User: A tyrosine on a strand of the DUF1573 domain-containing protein from Sphingobacteriaceae sits where the heavy and light chains of a designed antibody Fv converge. How does the antibody meet it?

Target: MKNIILIITFFTILSQQFPTLEFDKKIYDFKKIKPNTTVTATFKLTNKSNKVPLIIYSVSTTCGCTTAKAPKIIKPSQSDFIIIKFDSRGYNGLINKDIVVITNTKNEYDKLTIKGNVSN

Starting Fv: VH: QVQLQQPGAELVRPGASVKLSCKASGYTFDIYFMNWFKQRPDQGLEWIGRIMPIIDMTHYNQKFKDKAILTVDRSSSTAYMQLSSLTSEDSAVYYCTRYDAGVNIITGMAYWGQGTSVTVSS VL: DVVMTQTPLSLPVSLGDQASISCRSSQTLDPILSAFFFHWYLQKPGQSPKLLIYKASNRASGVPDRFSGSGSGTDFTLKISRVEAEDLGVYFCSQDLISSATFGGGTKLEIK

This is the structural model for those sequences.
Amino acid sequence: MKNIILIITFFTILSQQFPTLEFDKKIYDFKKIKPNTTVTATFKLTNKSNKVPLIIYSVSTTCGCTTAKAPKIIKPSQSDFIIIKFDSRGYNGLINKDIVVITNTKNEYDKLTIKGNVSN
Amino acid sequence: QVQLQQPGAELVRPGASVKLSCKASGYTFDIYFMNWFKQRPDQGLEWIGRIMPIIDMTHYNQKFKDKAILTVDRSSSTAYMQLSSLTSEDSAVYYCTRYDAGVNIITGMAYWGQGTSVTVSS
Amino acid sequence: DVVMTQTPLSLPVSLGDQASISCRSSQTLDPILSAFFFHWYLQKPGQSPKLLIYKASNRASGVPDRFSGSGSGTDFTLKISRVEAEDLGVYFCSQDLISSATFGGGTKLEIK
Repeated sequence: MKNIILIITFFTILSQQFPTLEFDKKIYDFKKIKPNTTVTATFKLTNKSNKVPLIIYSVSTTCGCTTAKAPKIIKPSQSDFIIIKFDSRGYNGLINKDIVVITNTKNEYDKLTIKGNVSN
Repeated sequence: QVQLQQPGAELVRPGASVKLSCKASGYTFDIYFMNWFKQRPDQGLEWIGRIMPIIDMTHYNQKFKDKAILTVDRSSSTAYMQLSSLTSEDSAVYYCTRYDAGVNIITGMAYWGQGTSVTVSS
Repeated sequence: DVVMTQTPLSLPVSLGDQASISCRSSQTLDPILSAFFFHWYLQKPGQSPKLLIYKASNRASGVPDRFSGSGSGTDFTLKISRVEAEDLGVYFCSQDLISSATFGGGTKLEIK
């Protein structure tokens, strides 16, 4: 009886090595802004695992028009923020910018998007 | 300065096991994947697997799943790879390397050990 | 299983030549992700591999601007505008997801 319980507990611990990441949103729509404006998008991340820390390996964008600020680790059951700033200088019209977040979750990555319109 | 220190050579007999070490310094060991590669003469680099020290999370190339076991000792900042049931096919140079990622940057594997030459012979 | 196919396997050149190396991935990913995980390495004789280009087109620290990378989807190219002696060695492409990594078979850049 004790040995069976210990084996089950040990096997369960070995199979549970991925945290679960929840975002408050994956799309930020800034609606309409003028040129030469900086918008800030704040994405709340929650580590839904009560045992495994969430590790953020990378937050990357495809252009220099955006910058990112992110934590490296989110402790079990804790929340933190990814902060993205978009500079509208040199843009006019519809905007759709993707941000790739790479983590130790089972799905490995999540895509965030900043979208809107730059016009006078 | 990031450094990955590996022993230069290991001589082992067929059928035995060997445990290769990779001692890391100059960075926070716990939060970066440590990777292992195999390179035989005139063959390319074969990825064996990687380990995230803080949580002992491993990923293996399926080809090596029954050959290699990756572990870490966080207190000494040392990664280990045990190779079992050695044959002449296991004679190769084995590298450890750190996977580099960060905010706004993914740089792949910028830091490599010098490699351990494993020779399996009677 | 993902296969990274490099061509040519051997590329003899004269110093000062332009060189071009191709790599094709058997795995189809979203175009952003394919380039995001794609890297080039150079291994000189007796040395460990050195990261050369990351995310398909970004030069690693200390890499001269005569090296350039391009591509997306399944097809990637490394170009050297003017080959120098220090550029000789074996070039590897890779696609490096978190759960797996695959390297190409290599392209040997050598003097004619």

Reply: Every structure and outcome here comes from computer prediction, not from an assay. Numbering runs sequentially along each chain.

The tyrosine is target Y57, surrounded by heavy F33, M52 and A101 and light I98. The backbone of CDR-H3 hydrogen-bonds along the target strand from Y57 to V59. Light L33, F36 and F37 cover a hydrophobic patch around target V100, I102 and Y109, while CDR-L3 hydrogen-bonds to target E108. Each trial is compared with the template, the best design so far, which at first is this Fv.

User: What does heavy A101S do in CDR-H3?

Reply: It is expected to reduce affinity. The alanine's methyl group rests against target Y57. Serine adds a hydroxyl that may be costly to bury beside the ring, but the variant cannot be placed reliably on the target, so that explanation is tentative. The template keeps alanine.

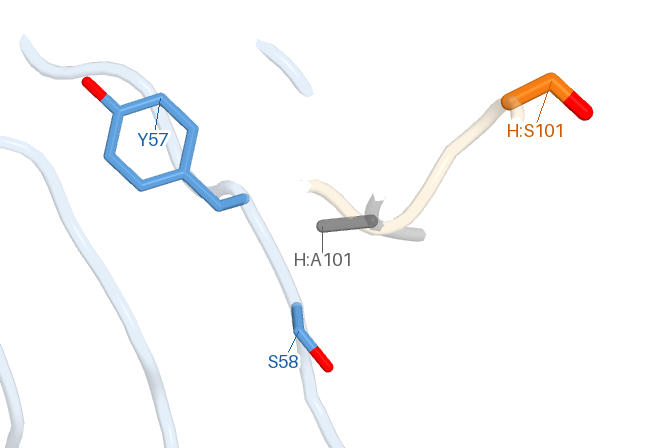
Heavy A101S is overlaid on the earlier pose, with the old side chain gray, the new one orange, and target Y57 and S58 blue. Here and below, any dashes link polar atoms that lie close in one sampled model; some don't hold up in repeat predictions, and the text doesn't count them.

User: And its neighbor, heavy G102M?

Reply: Predicted affinity is about unchanged, so glycine stays. The glycine backbone hydrogen-bonds to target Y57 and S58, whereas methionine only grazes them. The contacts do not explain why giving up those bonds costs so little.

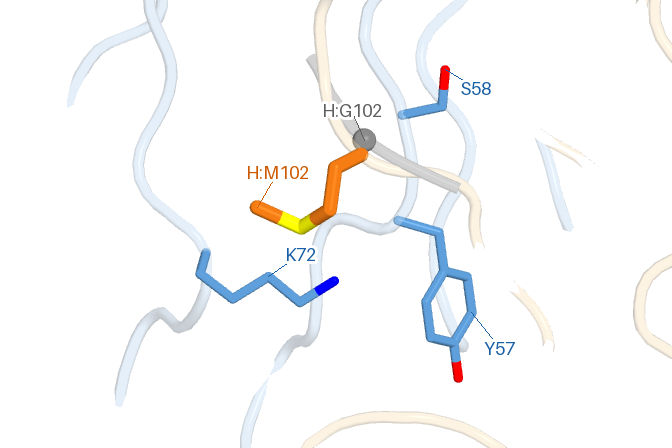
Heavy G102M is shown with target Y57, S58 and K72.

User: How does heavy I55W fare in CDR-H2?

Reply: It is predicted to be neutral. The isoleucine makes only glancing contact with target P53 and N104. Tryptophan settles against target I55 and I73, but heavy M57 loses its contact with target N104. The added hydrophobic contact may simply offset that loss, and the template stands.

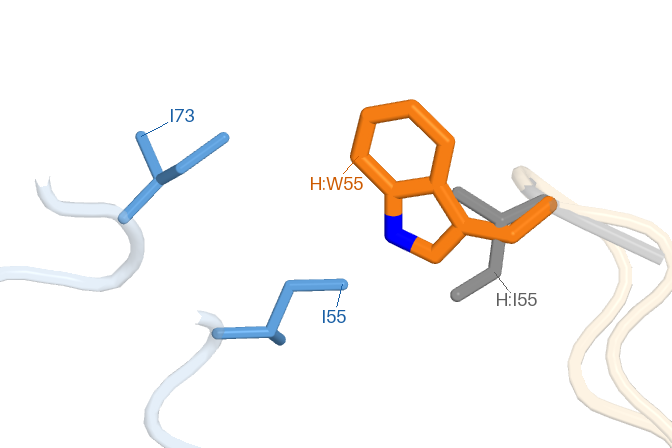
Heavy I55W appears beside target I55 and I73, with the old binder overlaid on the new pose.

User: What about heavy H59Y, in the same loop?

Reply: That substitution is expected to enhance affinity, and it enters the template. Histidine has no consistent contact with the target, while tyrosine just reaches target F18, Y57 and N104. The longer aromatic side chain may help fill the edge of the interface, though such faint contacts are only a partial explanation.

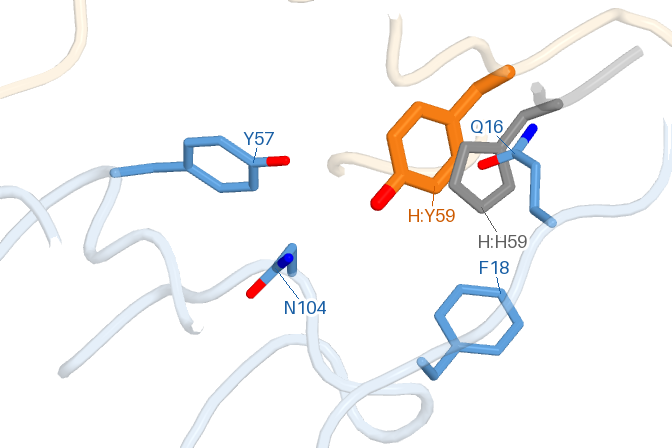
Heavy H59Y is shown with target Q16, F18, Y57 and N104.

User: What happens with heavy I55E on this template?

Reply: A predicted loss, so isoleucine remains. In this template heavy I55 leans on target I55, and glutamate lies against target P53 instead. The likely cost is exchanging a hydrophobic pairing for a carboxylate that finds no hydrogen-bond partner on the target in this pose.

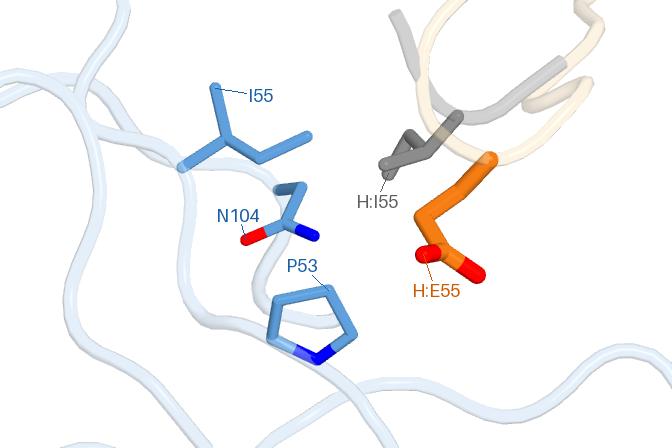
Heavy I55E is shown with target P53, I55 and N104.

User: And heavy M57R, also in CDR-H2?

Reply: This is a predicted gain, and it is carried forward. Methionine rests on target F18. Arginine lies along target Q16 and hydrogen-bonds to it and to the backbone of target Q17, while heavy Y59 gains a hydrogen bond to target Y57. A long side chain tipped with hydrogen-bond donors seems well suited to this polar target loop.

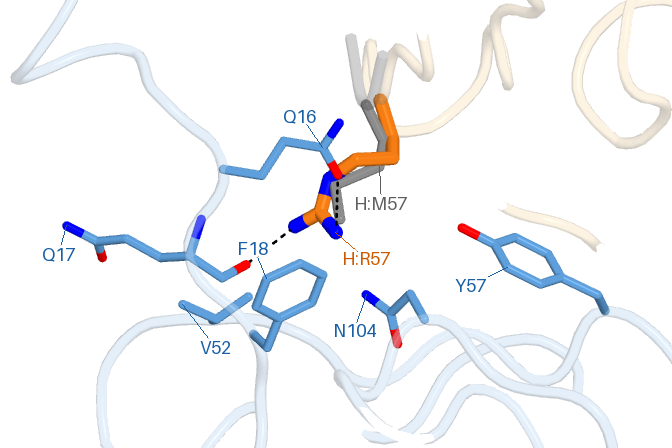
Heavy M57R appears among target Q16, Q17, F18, V52, Y57 and N104.

User: Back in CDR-H3, what does heavy N104Q do?

Reply: It is expected to reduce affinity and is set aside. Asparagine and glutamine both hydrogen-bond to the backbones of target V59 and A68, but only asparagine also nestles against A68. Heavy I55 gains contact with target N104, evidently without compensating. The extra methylene probably spoils a close fit.

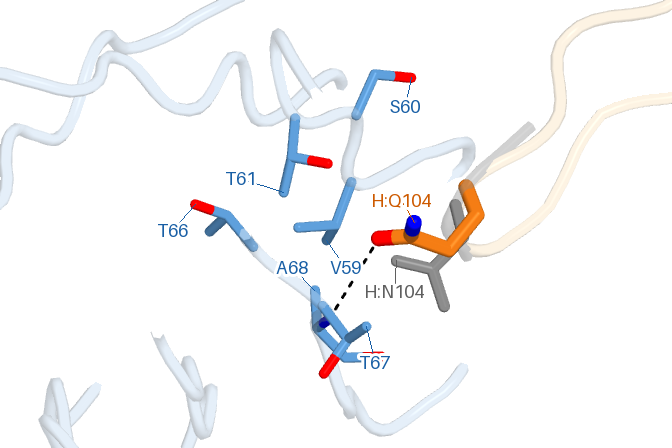
Heavy N104Q is shown with target V59, S60, T61, T66, T67 and A68.

User: How about heavy R57Q?

Reply: The result is a predicted loss, so arginine stays. Its hydrogen bonds to target Q16 and Q17 give way to marginal contact with those residues and target F18. The bond from heavy Y59 to target Y57 also disappears, as does a salt bridge from light D30 to target K111. Glutamine can donate hydrogen bonds too, but it may be too short to do so here.

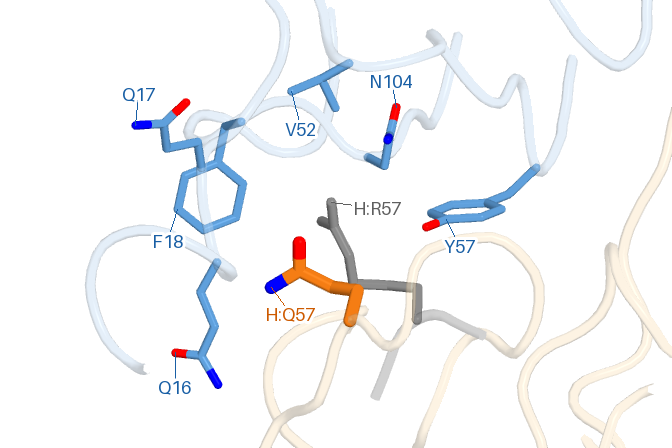
Heavy R57Q appears among target Q16, Q17, F18, V52, Y57 and N104.

User: What comes of heavy V103Y in CDR-H3?

Reply: A large predicted loss. Valine sits against target A68, whereas tyrosine lies against target K69. Hydrogen bonds vanish between the heavy I31 backbone and target K72, and between heavy Y59 and target Y57. This suggests that the ring cannot fit the valine's space and shifts the neighboring loops. The template keeps valine.

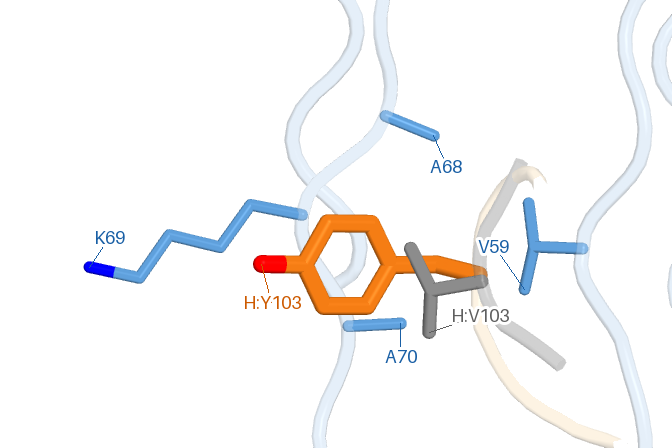
Heavy V103Y is shown with target V59, A68, K69 and A70.

User: What does light L33F do in CDR-L1?

Reply: It leaves predicted affinity much the same and is not adopted. Leucine touches target V100 and Y109, and phenylalanine touches target V100 and K111. Meanwhile light F37 picks up target Y109, and heavy I55 meets target N104. The hydrophobic patch appears to stay covered either way.

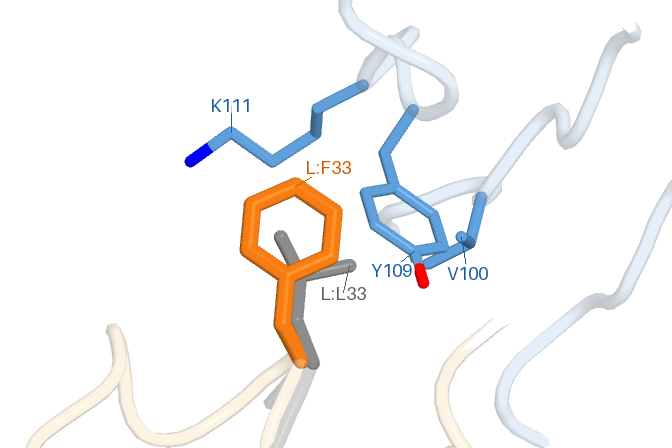
Light L33F is shown with target V100, Y109 and K111.

User: And heavy N104D?

Reply: It is expected to reduce affinity, so asparagine is retained. Aspartate has nearly the same shape, yet it loses the bonds to target V59 and A68 and holds no stable contact, although heavy I55 gains one with target N104. Aspartate's charged side chain cannot donate a hydrogen bond to a backbone carbonyl. Together with the glutamine trial, this suggests that both the amide and its reach matter.

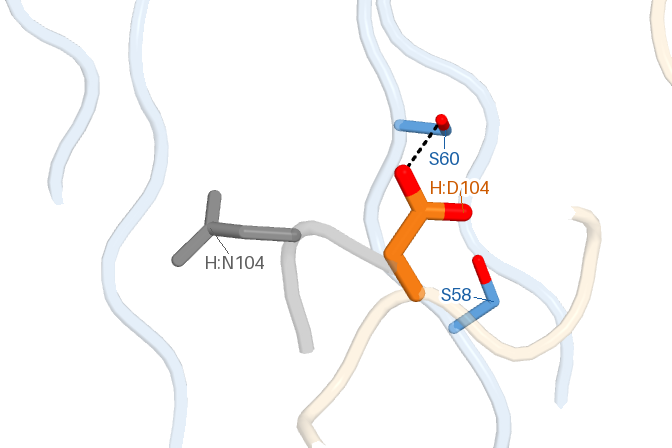
Heavy N104D appears near target S58 and S60, with the old binder overlaid on the new pose.

User: How does light L97S fare in CDR-L3?

Reply: It is expected to reduce affinity sharply, and leucine stays. Both side chains only skim target E108, so direct contact does not explain the drop. Elsewhere, heavy Y59 loses its bond to target Y57 and light D30 its salt bridge to target K111, while heavy I55 gains contact with target N104. Leucine may support the shape of the surrounding loops.

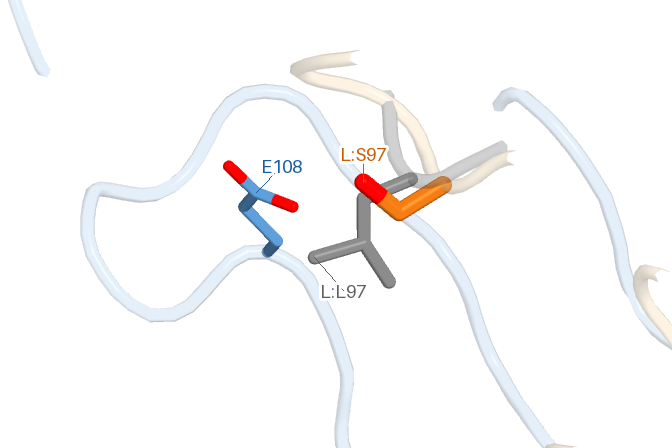
Light L97S is shown beside target E108.

User: What about heavy F33Q in CDR-H1?

Reply: The predicted loss is large, and the template is unchanged. Phenylalanine presses against target Y57, and a flexible polar amide is probably a poor replacement for that contact between rings. The variant's modelled placement is too uncertain to say what glutamine touches.

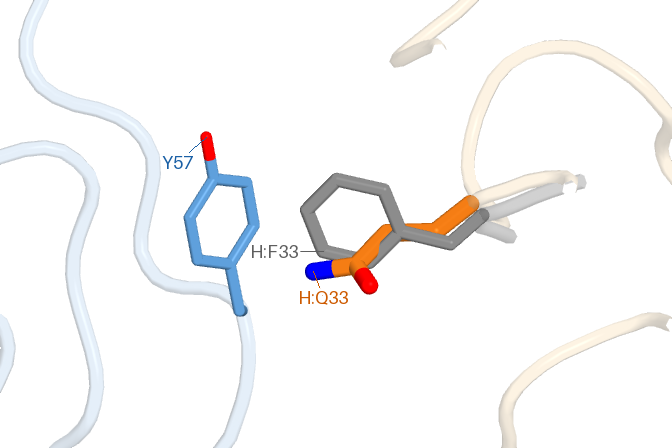
Heavy F33Q is overlaid on the earlier pose beside target Y57.

User: What does heavy I55Y do?

Reply: It brings a predicted loss and is dropped. Tyrosine keeps the isoleucine's contact with target I55 and adds target P53. However, heavy R57 no longer lies along target Q16, and the hydrogen bonds from heavy I31 to target K72 and heavy Y59 to target Y57 are lost. Since tryptophan is tolerated in the starting Fv, the cost seems to lie in disturbing this template's contacts more than in size alone.

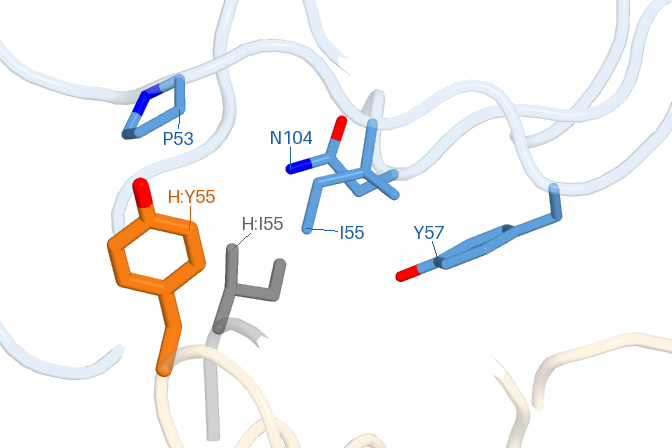
Heavy I55Y is shown with target P53, I55, Y57 and N104.

User: And heavy I55E on the current template?

Reply: Here it is expected to enhance affinity, and it joins the template. Glutamate preserves the contact with target I55 and adds hydrogen bonds to target Y57 and N104, while heavy Y59 gives up its own bond to target Y57.

The only sequence difference from the earlier, unfavorable glutamate trial is heavy M57R. The nearby arginine may balance the carboxylate's charge or steer it toward partners that it otherwise misses.

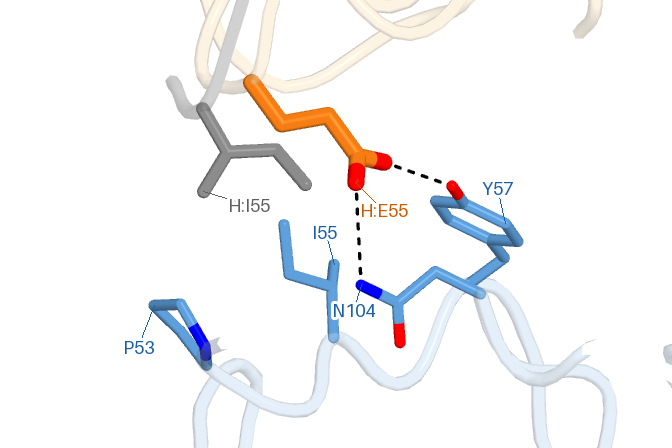
Heavy I55E is shown with target P53, I55, Y57 and N104.

User: How does light L33M fare in CDR-L1?

Reply: Affinity is expected to stay about level, so the template keeps leucine. Methionine retains the leucine's contacts with target V100 and Y109 and also extends to target K111, with no evident benefit. Since phenylalanine is tolerated too, this position seems to accept hydrophobic side chains of several shapes, all of which cover target V100.

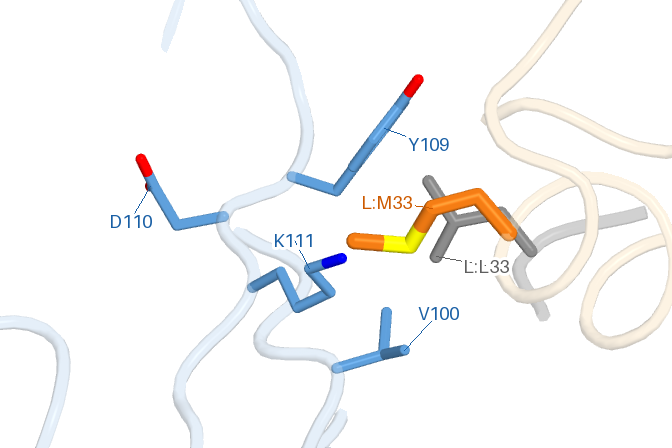
Light L33M is shown with target V100, Y109, D110 and K111.

User: What happens with heavy I106Y in CDR-H3?

Reply: A predicted gain, so the template takes it. Isoleucine contacts target S60 and I102, and tyrosine keeps only I102. Around it, light D30 trades its salt bridge with target K111 for a hydrogen bond and close contact with target Y109, and light L33 reaches target K111. Light F36 leaves target T62, and light F37 leaves target I102. The benefit may come from this resettling of CDR-L1, as the tyrosine's own contacts do not account for it.

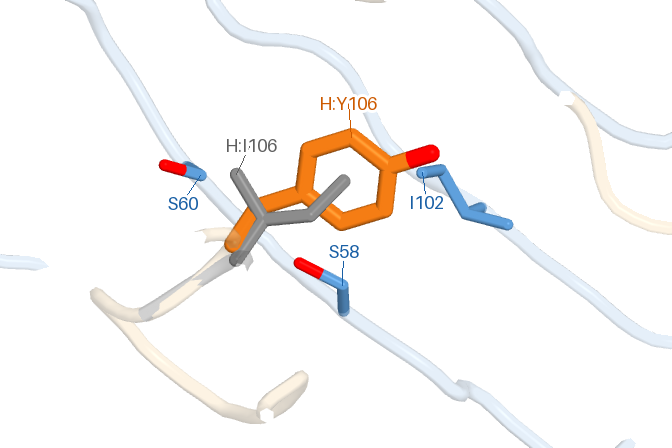
Heavy I106Y is shown with target S58, S60 and I102.

User: Which design comes out best overall?

Reply: It is the Fv carrying heavy I55E/M57R/H59Y/I106Y, with its light chain unchanged. It shows a large predicted gain over the starting Fv, and its interface is modelled with confidence.

Final Fv: VH: QVQLQQPGAELVRPGASVKLSCKASGYTFDIYFMNWFKQRPDQGLEWIGRIMPIEDRTYYNQKFKDKAILTVDRSSSTAYMQLSSLTSEDSAVYYCTRYDAGVNIYTGMAYWGQGTSVTVSS VL: DVVMTQTPLSLPVSLGDQASISCRSSQTLDPILSAFFFHWYLQKPGQSPKLLIYKASNRASGVPDRFSGSGSGTDFTLKISRVEAEDLGVYFCSQDLISSATFGGGTKLEIK

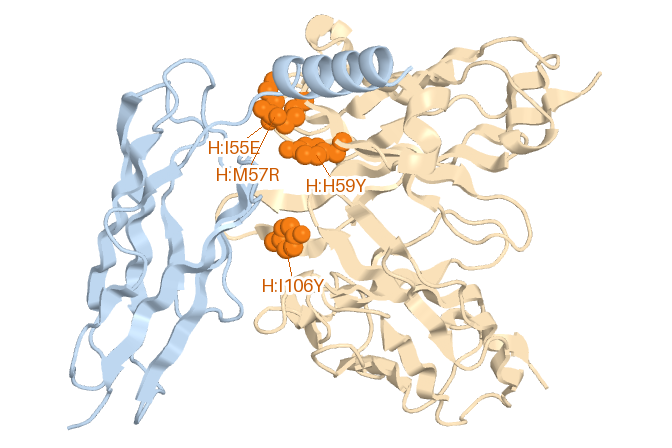
The whole final complex is shown with the target pale blue, the binder pale orange, and the side chains that differ from the start as orange spheres.

User: What does this target want from a binder?

Reply: The predictions favor a nonpolar surround for target Y57, built from heavy F33 and M52 and light I98, with a small alanine at heavy 101. They also favor a CDR-H3 whose backbone pairs with the target strand from Y57 to V59, with compact heavy V103 and the short amide of heavy N104 against target A68.

In CDR-H2, they favor tyrosine at heavy 59 and a long hydrogen-bond donor, arginine, at heavy 57 to reach the loop around target Q17. Glutamate at heavy 55 bonds to target Y57 and N104, but it helps only with that arginine present, so a substitution that fails on one template can be worth trying on another.

Across the site, they favor tyrosine at heavy 106 over target I102 and a hydrophobic residue at light 33 over target V100, where leucine, phenylalanine and methionine fare alike. Light D30 and F37 meet target Y109, and light L97, I98 and S99 hold target E108.

The changes to avoid, by these predictions, are polar replacements at heavy 33, heavy 101 or light 97, a bulky ring at heavy 103, a longer or acidic side chain at heavy 104, a shorter donor at heavy 57, and tyrosine at heavy 55 alongside the arginine.